Side-chain changes in an antibody Fv designed against an insulinase family protein

The target is an insulinase family protein from Staphylococcus pseudintermedius, possibly a single domain of it.

Target sequence, whose residues are written without a prefix: MKVTKLFYADLDQNLYNLFQNEIKVTYFNKSDSYINQIKAVVNIGGYQYQTGAAHFIEHLKFWKENNNLYDLMNYFGTIMNANTTEYETNFLLYCSKENTVSTLTNFTSYLLNHSYTIEEFNKEKKIILNEVKGYHSILVDENEKLEYVKKIIGDENQINDISKRYLENLSSICYQKRNS

Starting Fv, with heavy (H:) and light (L:) chains each numbered sequentially: VH: EVQLVESGPALVKPTQTLTLTCSFSGFSLSTSGIRVSWIRQPPGKALEWLALIFYFQSKDYITYSSSLKTRLTISKDTSKSQVVLTMTNMDPVDTATYYCARLGGRGPHEQNTFGLWGRGTLVTVSS VL: QPVLTQPPSASGTPGQRVTISCSGSSSDIEILGVSWYQQVPGTAPKLLIYGNSFRPSGVPDRFSGSKSATSASLAISGLQSEDEADYYCAAQDLSNGNTWVFGGGTKLTVL

Here is the predicted structure of the unmutated complex.
């Protein structure tokens, strides 16, 4: 898929579409700094599929062929954050103007990857299980927030029940490139 | 248990080329994502960043200090667990302790920190 | 040339709180963050603070960091004689690609 960029250099905000209907990418030039903002919104959320699946896929998107995207983005000075809501997965990147094209090219390559090794799957599963423990520690006094997090992230049994093959199939459907 | 050790000549004559080696234990240079840097410090003066090498997806990424880039070459020897810095046309102002360091972390708060340093090696440039 | 500016010196008496500033020529310090290093004379630098405010394991909690848009600050509370050292901030310089800059350093004297 070719990336098509509509750049509005004199505005604080720029929009362009990288993908077909399922992924919307926006580009923001919101300051006089050397930093640009990229936001990608994917129509996959915690309430739509097997509990925990959307959030697990979000974690897997940083892997391709045993290479973690954070390592490359740290070299570019790109900060990446992601979150999964009820109906969307959001990716937020802050990058230098010089490294914006490299950032976007590599980021989209990882979003379009739908095959993961068992090592990648198990690494991220362990991270997610530790994340669940952290939420229990923080949210014990707020039962409604804990139940909300459980519906998006899943509990230990739900996370352990998720198969790699299921996530790979779901990824290929939801992170669909043009003409796929 | 992870360590970095610098080695090289203690004395270099003006115009000569300096070659420094950073030797590692406790991690592999063939591991994707490992970032190694060189930093120097003239006696009584501030730290100055020199160069970085980073291996990712079968490619080396290399960055140099803009003021010194024409004089610097960084490379790695994965079989020897070494990173090598070469600096050409040495001058007495290049007298410094040279450090190698590994950059740390993943995630938005851990990036681009020099979490592990070697002990440093003093290089004196004089005739 | 991008510069991280630190005061050349700072001082305090045991038990006091001392702050060391680090100001940049770029507003991007707030987003990428600053790291702080302690260098005891004759030794290699040691990481004290990363991401403006986070402490590595083994660093006492009397060391803390904070930030604003173009500057960062290192604070040492309950100052002790062993805190006498040089302190450096560092940041990635995004105006010059993938390069790094150290501040000029601050010599802290414990009176």
């Amino acid at each position: 898929m070719k990336v098509t960029k509509l750049f509005y250099a004199d505005l604080d905000q720029n929009l362009y579409n990288l993908f077909q209907n399922e992924i919307k990418v926006t580009y923001f030039n919101k300051s006089d700094s050397y930093i640009n903002q990229i936001k990608a919104v994917v129509n996959i959320g915690g309430y739509q599929y097997q509990t925990g699946a959307a959030h697990f896929i979000e974690h897997l998107k940083f892997w391709k062929e045993n290479n973690n995207l954070y390592d490359l983005m740290n070299y570019f000075g790109t900060i990446m954050n992601a979150n999964t809501t009820e109906y969307e997965t959001n990716f937020l990147l802050y990058c230098s103007k010089e490294n914006t094209v490299s950032t976007l090219t590599n980021f989209t390559s990882y979003l379009l990857n739908h095959s993961y090794t068992i090592e990648e799957f198990n690494k991220e599963k362990k991270i997610i299980l530790n994340e669940v423990k952290g939420y229990h520690s923080i949210l014990v006094d707020e039962n409604e927030k804990l139940e909300y997090v459980k519906k998006i992230i899943g509990d230990e049994n739900q996370i352990n029940d998720i198969s790699k093959r299921y996530l790979e199939n779901l990824s290929s459907i939801c992170y669909q490139k043009r003409n796929s | 248990e992870v360590q970095l050790v610098e080695s090289g000549p203690a004395l270099v004559k003006p115009t000569q080329t300096l070659t420094l080696t950073c030797s590692f234990s406790g991690f592999s240079l063939s591991t994707s994502g490992i970032r190694v840097s060189w930093i120097r410090q003239p006696p009584g003066k501030a730290l100055e960043w020199l160069a970085l090498i980073f291996y990712f997806q079968s490619k080396d990424y290399i960055t140099y200090s803009s003021s010194l880039k024409t004089r610097l070459t960084i490379s790695k020897d994965t079989s020897k667990s070494q990173v090598v810095l070469t600096m050409t046309n040495m001058d007495p102002v290049d007298t410094a302790t040279y450090y190698c360091a590994r950059l740390g972390g993943r995630g938005p708060h851990e990036q681009n920190t020099f979490g592990l340093w070697g002990r440093g090696t003093l290089v004196t440039v004089s005739s | 040339q991008p510069v991280l500016t630190q005061p050349p010196s700072a001082s305090g008496t045991p038990g006091q709180r001392v702050t060391i500033s680090c100001s940049g020529s770029s507003s991007d310090i707030e987003i990428l963050g600053v790291s702080w290093y302690q260098q005891v004379p004759g030794t290699a630098p040691k990481l004290l603070i990363y991401g403006n405010s986070f402490r590595p394991s083994g660093v006492p909690d009397r060391f803390s960091g904070s930030k604003s848009a173009t500057s960062a600050s290192l604070a040492i509370s309950g100052l002790q004689s062993e805190d006498e050292a040089d302190y450096y901030c560092a940041a990635q310089d995004l105006s010059n690609g993938n390069t790094w800059v150290f501040g000029g350093g601050t010599k802290l004297t414990v009176l």

All structures and binding effects described here are computed, and none has been measured.

Step 1. The change H:R35→M is made in CDR-H1, where the arginine only grazes the target's helical residues N74 and Y75. Predicted binding after this change is stronger, and the variant becomes the reference. The methionine packs against Y75, although H:R106 loses contact with Y70 and the light chain with I35 and Y94 at two positions. A flexible, uncharged side chain probably suits the tyrosine ring better than a charge with no partner.

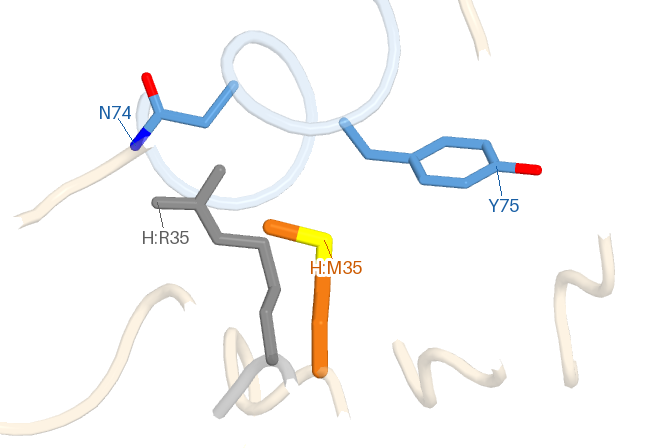
H:R35→M beside N74 and Y75, with the old side chain in gray, the new one in orange and target residues in blue. Throughout, dashed lines are the polar contacts of just the one model drawn; some don't hold up in repeat predictions, and the text doesn't count them.

Step 2. In CDR-H2, H:Q57→R replaces a glutamine that rests against N67 in a target loop. With this change, the binder is predicted to grip the target worse, so the reference stands. The arginine keeps the N67 contact and forms a salt bridge with E65, but it also approaches the positively charged K64, and H:Y61 leaves L72. Repulsion from the lysine may offset what the salt bridge offers.

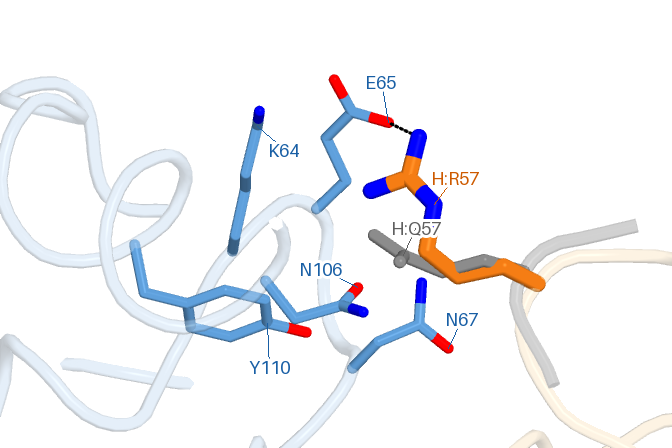
H:Q57→R with the nearby target residues, including K64, E65 and N67.

Step 3. H:G33→L places a bulky side chain in CDR-H1, at a glycine that makes marginal contact with D71. Once it is introduced, the Fv becomes a much weaker binder in the model, and the change is dropped. The leucine finds no stable partner, while H:F56 loses N68, H:Q57 loses N67 and L:L32 loses I79. The loop may need the small size or backbone freedom of glycine to seat its neighbours.

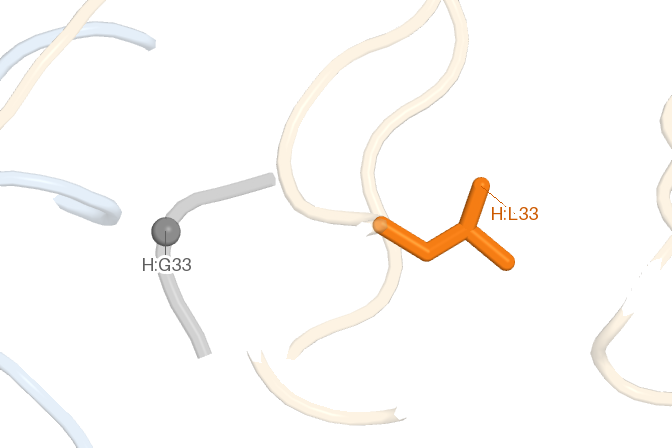
H:G33→L, with the old binder overlaid on the new pose and no target residue near enough to draw.

Step 4. L:N98→V alters a CDR-L3 asparagine that lies against Y75 and hydrogen-bonds to N99. Predicted affinity is roughly maintained, and the reference is kept. The valine gives up both contacts and packs on F76 instead, while L:Q92 loses its hydrogen bond to the Y75 backbone. The new nonpolar contact appears to be worth about as much as those it replaces.

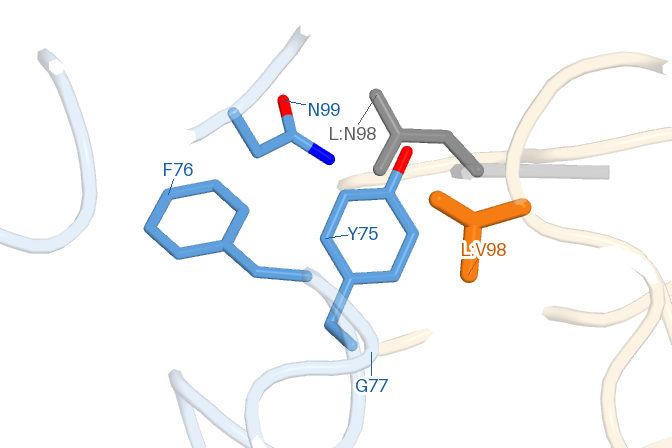
L:N98→V among Y75, F76, G77 and N99.

Step 5. H:Q57→R is now combined with L:L94→P in CDR-L3. The glutamine contacts N67, and the leucine only brushes I35, G77 and S96. Computed binding after the pair is stronger, and both changes enter the reference. The arginine again bridges to E65 near K64, the proline packs against Y34, and H:P108 gains contact with N81. Since the arginine alone was unfavourable, the gain probably comes from the proline or from the combination, although the proline is not tested by itself. Its ring may both complement the tyrosine and stiffen the loop.

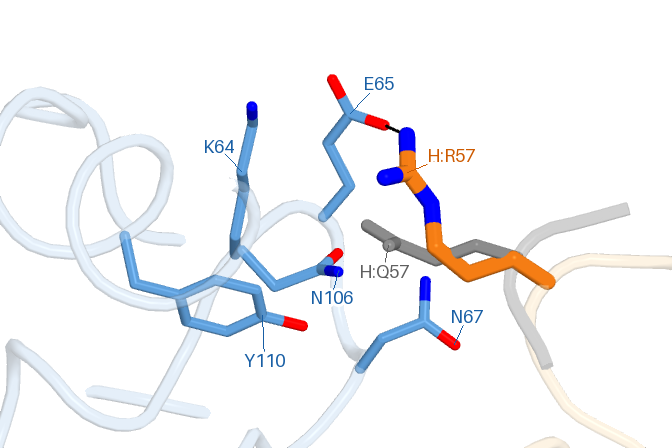
H:Q57→R in the double variant, with target residues including K64, E65 and N67.

Step 6. H:F54→H and L:N98→W are made together. The CDR-H2 phenylalanine packs on D71, L72 and Y75, and the asparagine meets Y75 as well. With these changes, the binder is expected to grip the target far worse, and neither is retained. The model gives no reliable arrangement of the complex, so new contacts cannot be described. A polar histidine may be ill suited to the nonpolar patch, or tryptophan may be too large, but the two effects cannot be separated.

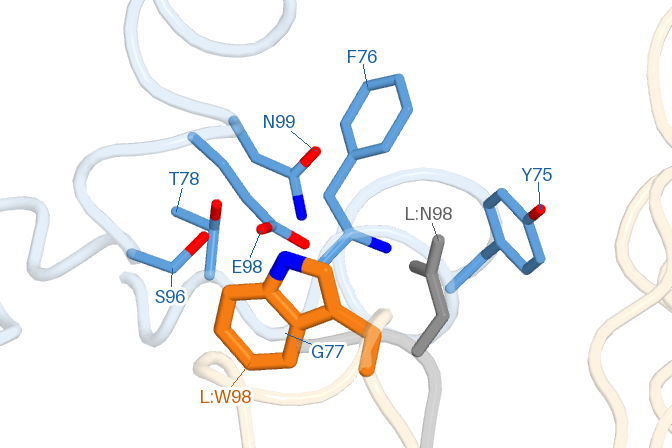
L:N98→W, with the variant overlaid on the earlier design's pose near Y75, F76, G77, T78, S96, E98 and N99.

Step 7. H:G105→N is paired with L:N98→A. The glycine, in CDR-H3, hydrogen-bonds through its backbone to N74, and the asparagine rests on Y75. Once both are introduced, the Fv becomes a weaker predicted binder, leaving the reference unchanged. The alanine still reaches Y75, but H:N105 makes no lasting contact, H:M35 loses N74 and H:R106 loses N68. Disturbance of CDR-H3 is a plausible cause, particularly as L:98 tolerated valine, though neither change is isolated.

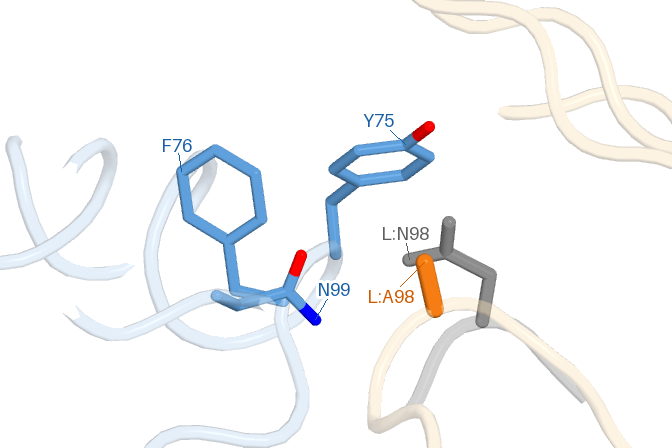
L:N98→A beside Y75, F76 and N99.

Step 8. L:D28→A removes a CDR-L1 aspartate that hydrogen-bonds to S33 and the Y34 backbone and packs on I35. Modelled affinity decreases, so the aspartate stays. The alanine does not engage the target, and CDR-H3 also loses the H:G105 bond to N74 and the H:R106 contacts with N68 and Y70. The carboxylate probably anchors this edge of the interface through hydrogen bonds that a methyl group cannot form.

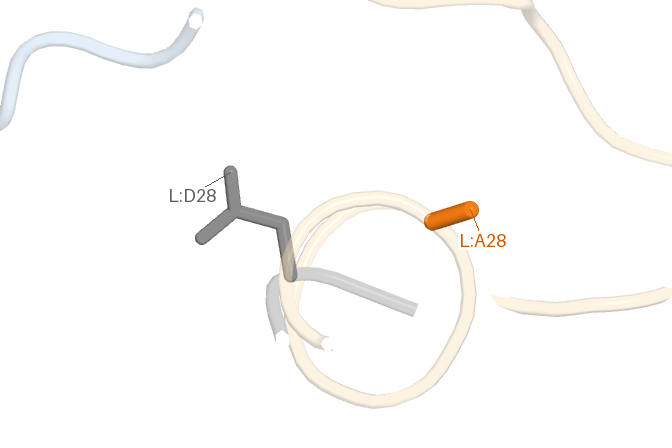
L:D28→A, with the old binder overlaid on the new pose and no target residue within drawing range.

Step 9. H:F54→L changes the phenylalanine that lies across D71, L72 and Y75 on the target helix. Binding after this change is predicted to be stronger, and the variant becomes the reference. The leucine keeps L72 and Y75 but no longer packs on D71. Nearby, H:Y61 regains L72 and the backbone of framework residue H:I62 hydrogen-bonds to Y75. A smaller side chain that remains hydrophobic may let these neighbours settle closer to the helix.

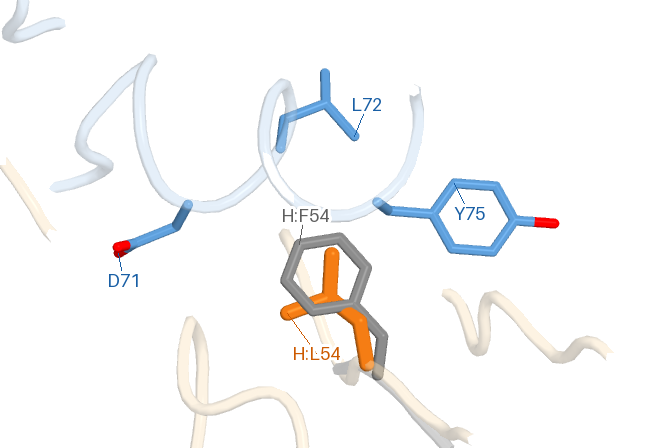
H:F54→L against D71, L72 and Y75.

Step 10. H:F56→A removes a CDR-H2 ring that contacts N67, N68, D71 and L72. With alanine here, the modelled binder grips the target far worse, and the change is discarded. Only a faint contact with N67 remains and the pose shifts, with H:L54 moving from L72 to D71, H:R57 leaving N67 and H:M35 leaving N74. The broad ring seems to hold the binder in register where the target loop meets the helix.

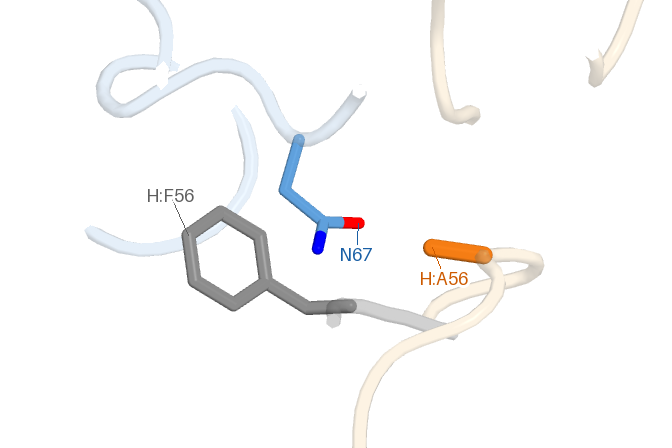
H:F56→A near N67, with the old binder overlaid on the new pose.

Step 11. H:L54→W accompanies H:R106→Y. The leucine packs on L72 and Y75, while the CDR-H3 arginine lies against N68 and Y70 and forms a salt bridge with D71, close to the like charge of K123. Once the pair is introduced, the Fv is computed to be a far weaker binder, and the reference stands. No dependable pose is obtained. Tryptophan may crowd a site that favours leucine over phenylalanine, and tyrosine cannot form the salt bridge, so either or both could be responsible.

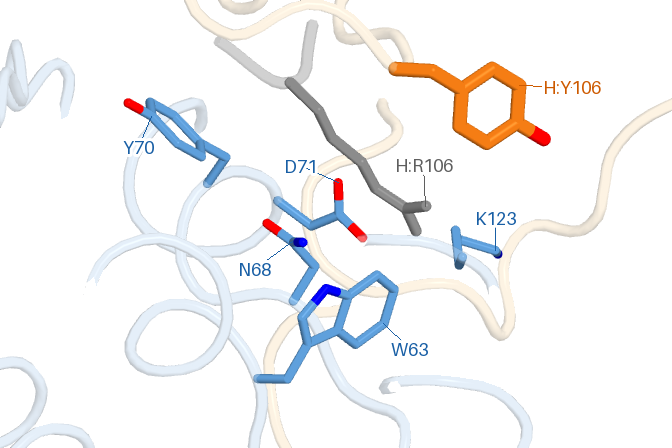
H:R106→Y, with the variant overlaid on the earlier design's pose near W63, N68, Y70, D71 and K123.

Step 12. H:G107→R lengthens a CDR-H3 residue that just reaches Y70. Expected affinity relative to the reference is essentially maintained, and the change is not adopted. The arginine likewise only skims Y70, and no other contact changes. Its side chain probably points towards solvent, where size and charge matter little.

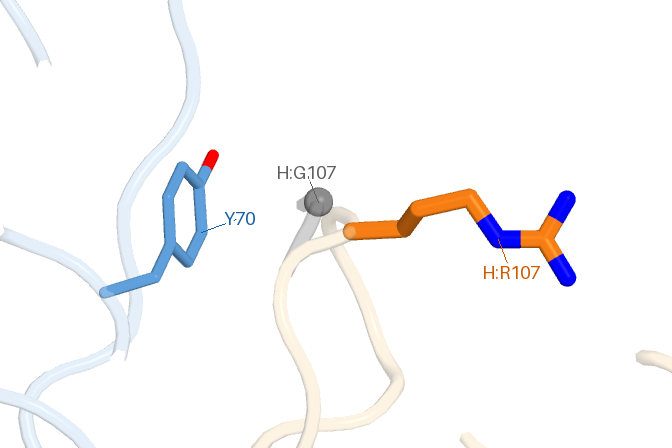
H:G107→R next to Y70.

Step 13. H:L52→Y is made with H:R106→S. The CDR-H2 leucine packs on Y75, and the arginine contacts N68, Y70 and D71. Predicted binding after these changes is far weaker, and both are set aside. The tyrosine keeps the Y75 contact and adds a hydrogen bond to its backbone, but the serine has no steady partner. H:P108 also loses N81, and H:Q111 its bond to the T78 backbone. Loss of the D71 salt bridge, shared with step 11, is a likely contributor, although H:R106 is never changed alone.

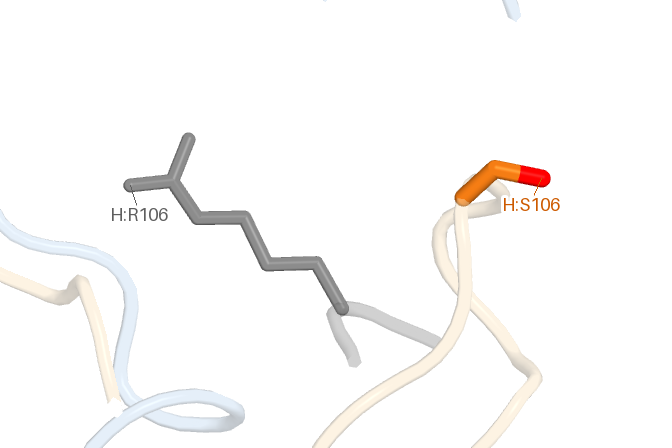
H:R106→S, with the old binder overlaid on the new pose and no target residue close enough to show.

Step 14. L:Q92→L replaces a CDR-L3 glutamine that sits against G77. With this change, the binder is predicted to grip the target about the same, so the glutamine is kept. The leucine also sits against G77, and L:N98 gains a hydrogen bond to the F76 backbone. This contact apparently depends little on polarity.

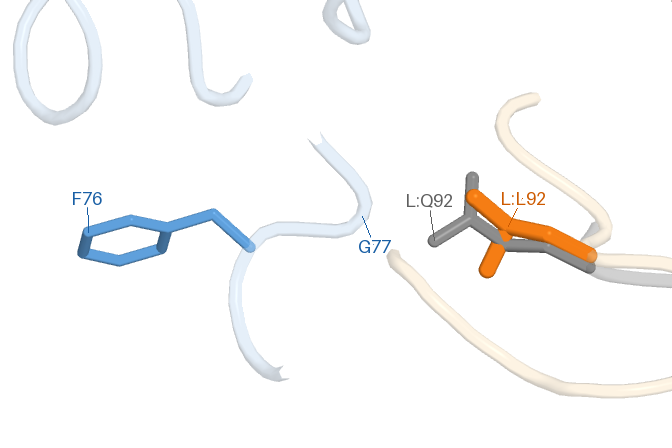
L:Q92→L beside F76 and G77.

The best design is the reference from step 9, carrying H:R35→M, H:F54→L, H:Q57→R and L:L94→P. It is predicted to bind far better than the starting Fv, and its interface is modelled with confidence.

Final sequence: VH: EVQLVESGPALVKPTQTLTLTCSFSGFSLSTSGIMVSWIRQPPGKALEWLALILYFRSKDYITYSSSLKTRLTISKDTSKSQVVLTMTNMDPVDTATYYCARLGGRGPHEQNTFGLWGRGTLVTVSS VL: QPVLTQPPSASGTPGQRVTISCSGSSSDIEILGVSWYQQVPGTAPKLLIYGNSFRPSGVPDRFSGSKSATSASLAISGLQSEDEADYYCAAQDPSNGNTWVFGGGTKLTVL

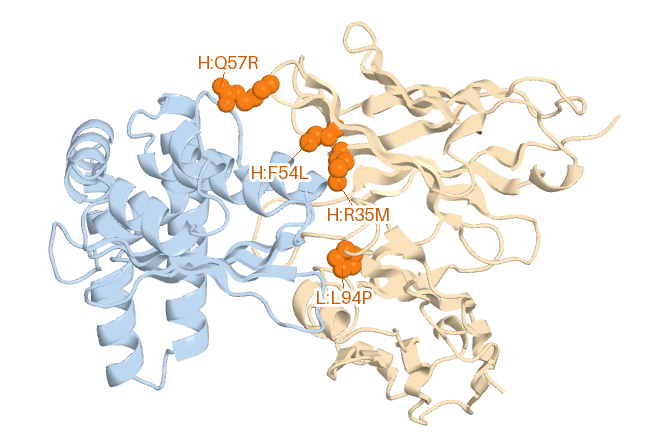
The final complex, with the target in pale blue, the binder in pale orange and side chains that differ from the start as orange spheres.

The predictions favour a binder that covers the target helix from Y70 to Y75 with well-fitted nonpolar side chains. Methionine at H:35 and leucine at H:54 suit the surface around Y75, supported by H:L52 and H:Y61, while the large ring of H:F56 spans N67 to L72. Polar anchors surround this core: H:R106 pairs with D71, the H:G105 backbone and H:Q111 bond to N74, and H:I62 and H:T63 bond to Y75. The target's S33–I35 segment favours a hydrogen-bond acceptor at L:28 and accommodates proline at L:94. Arginine at H:57 reaches E65, but is favoured only in company with that proline.

The predictions argue against bulk at H:33 and against trimming H:F56 or L:D28 to alanine. On the less certain evidence of paired changes, they also discourage replacing H:G105 or H:R106, placing histidine or tryptophan at H:54, and placing tryptophan at L:98. Arginine at H:107, leucine at L:92 and valine at L:98 are tolerated but bring no predicted gain.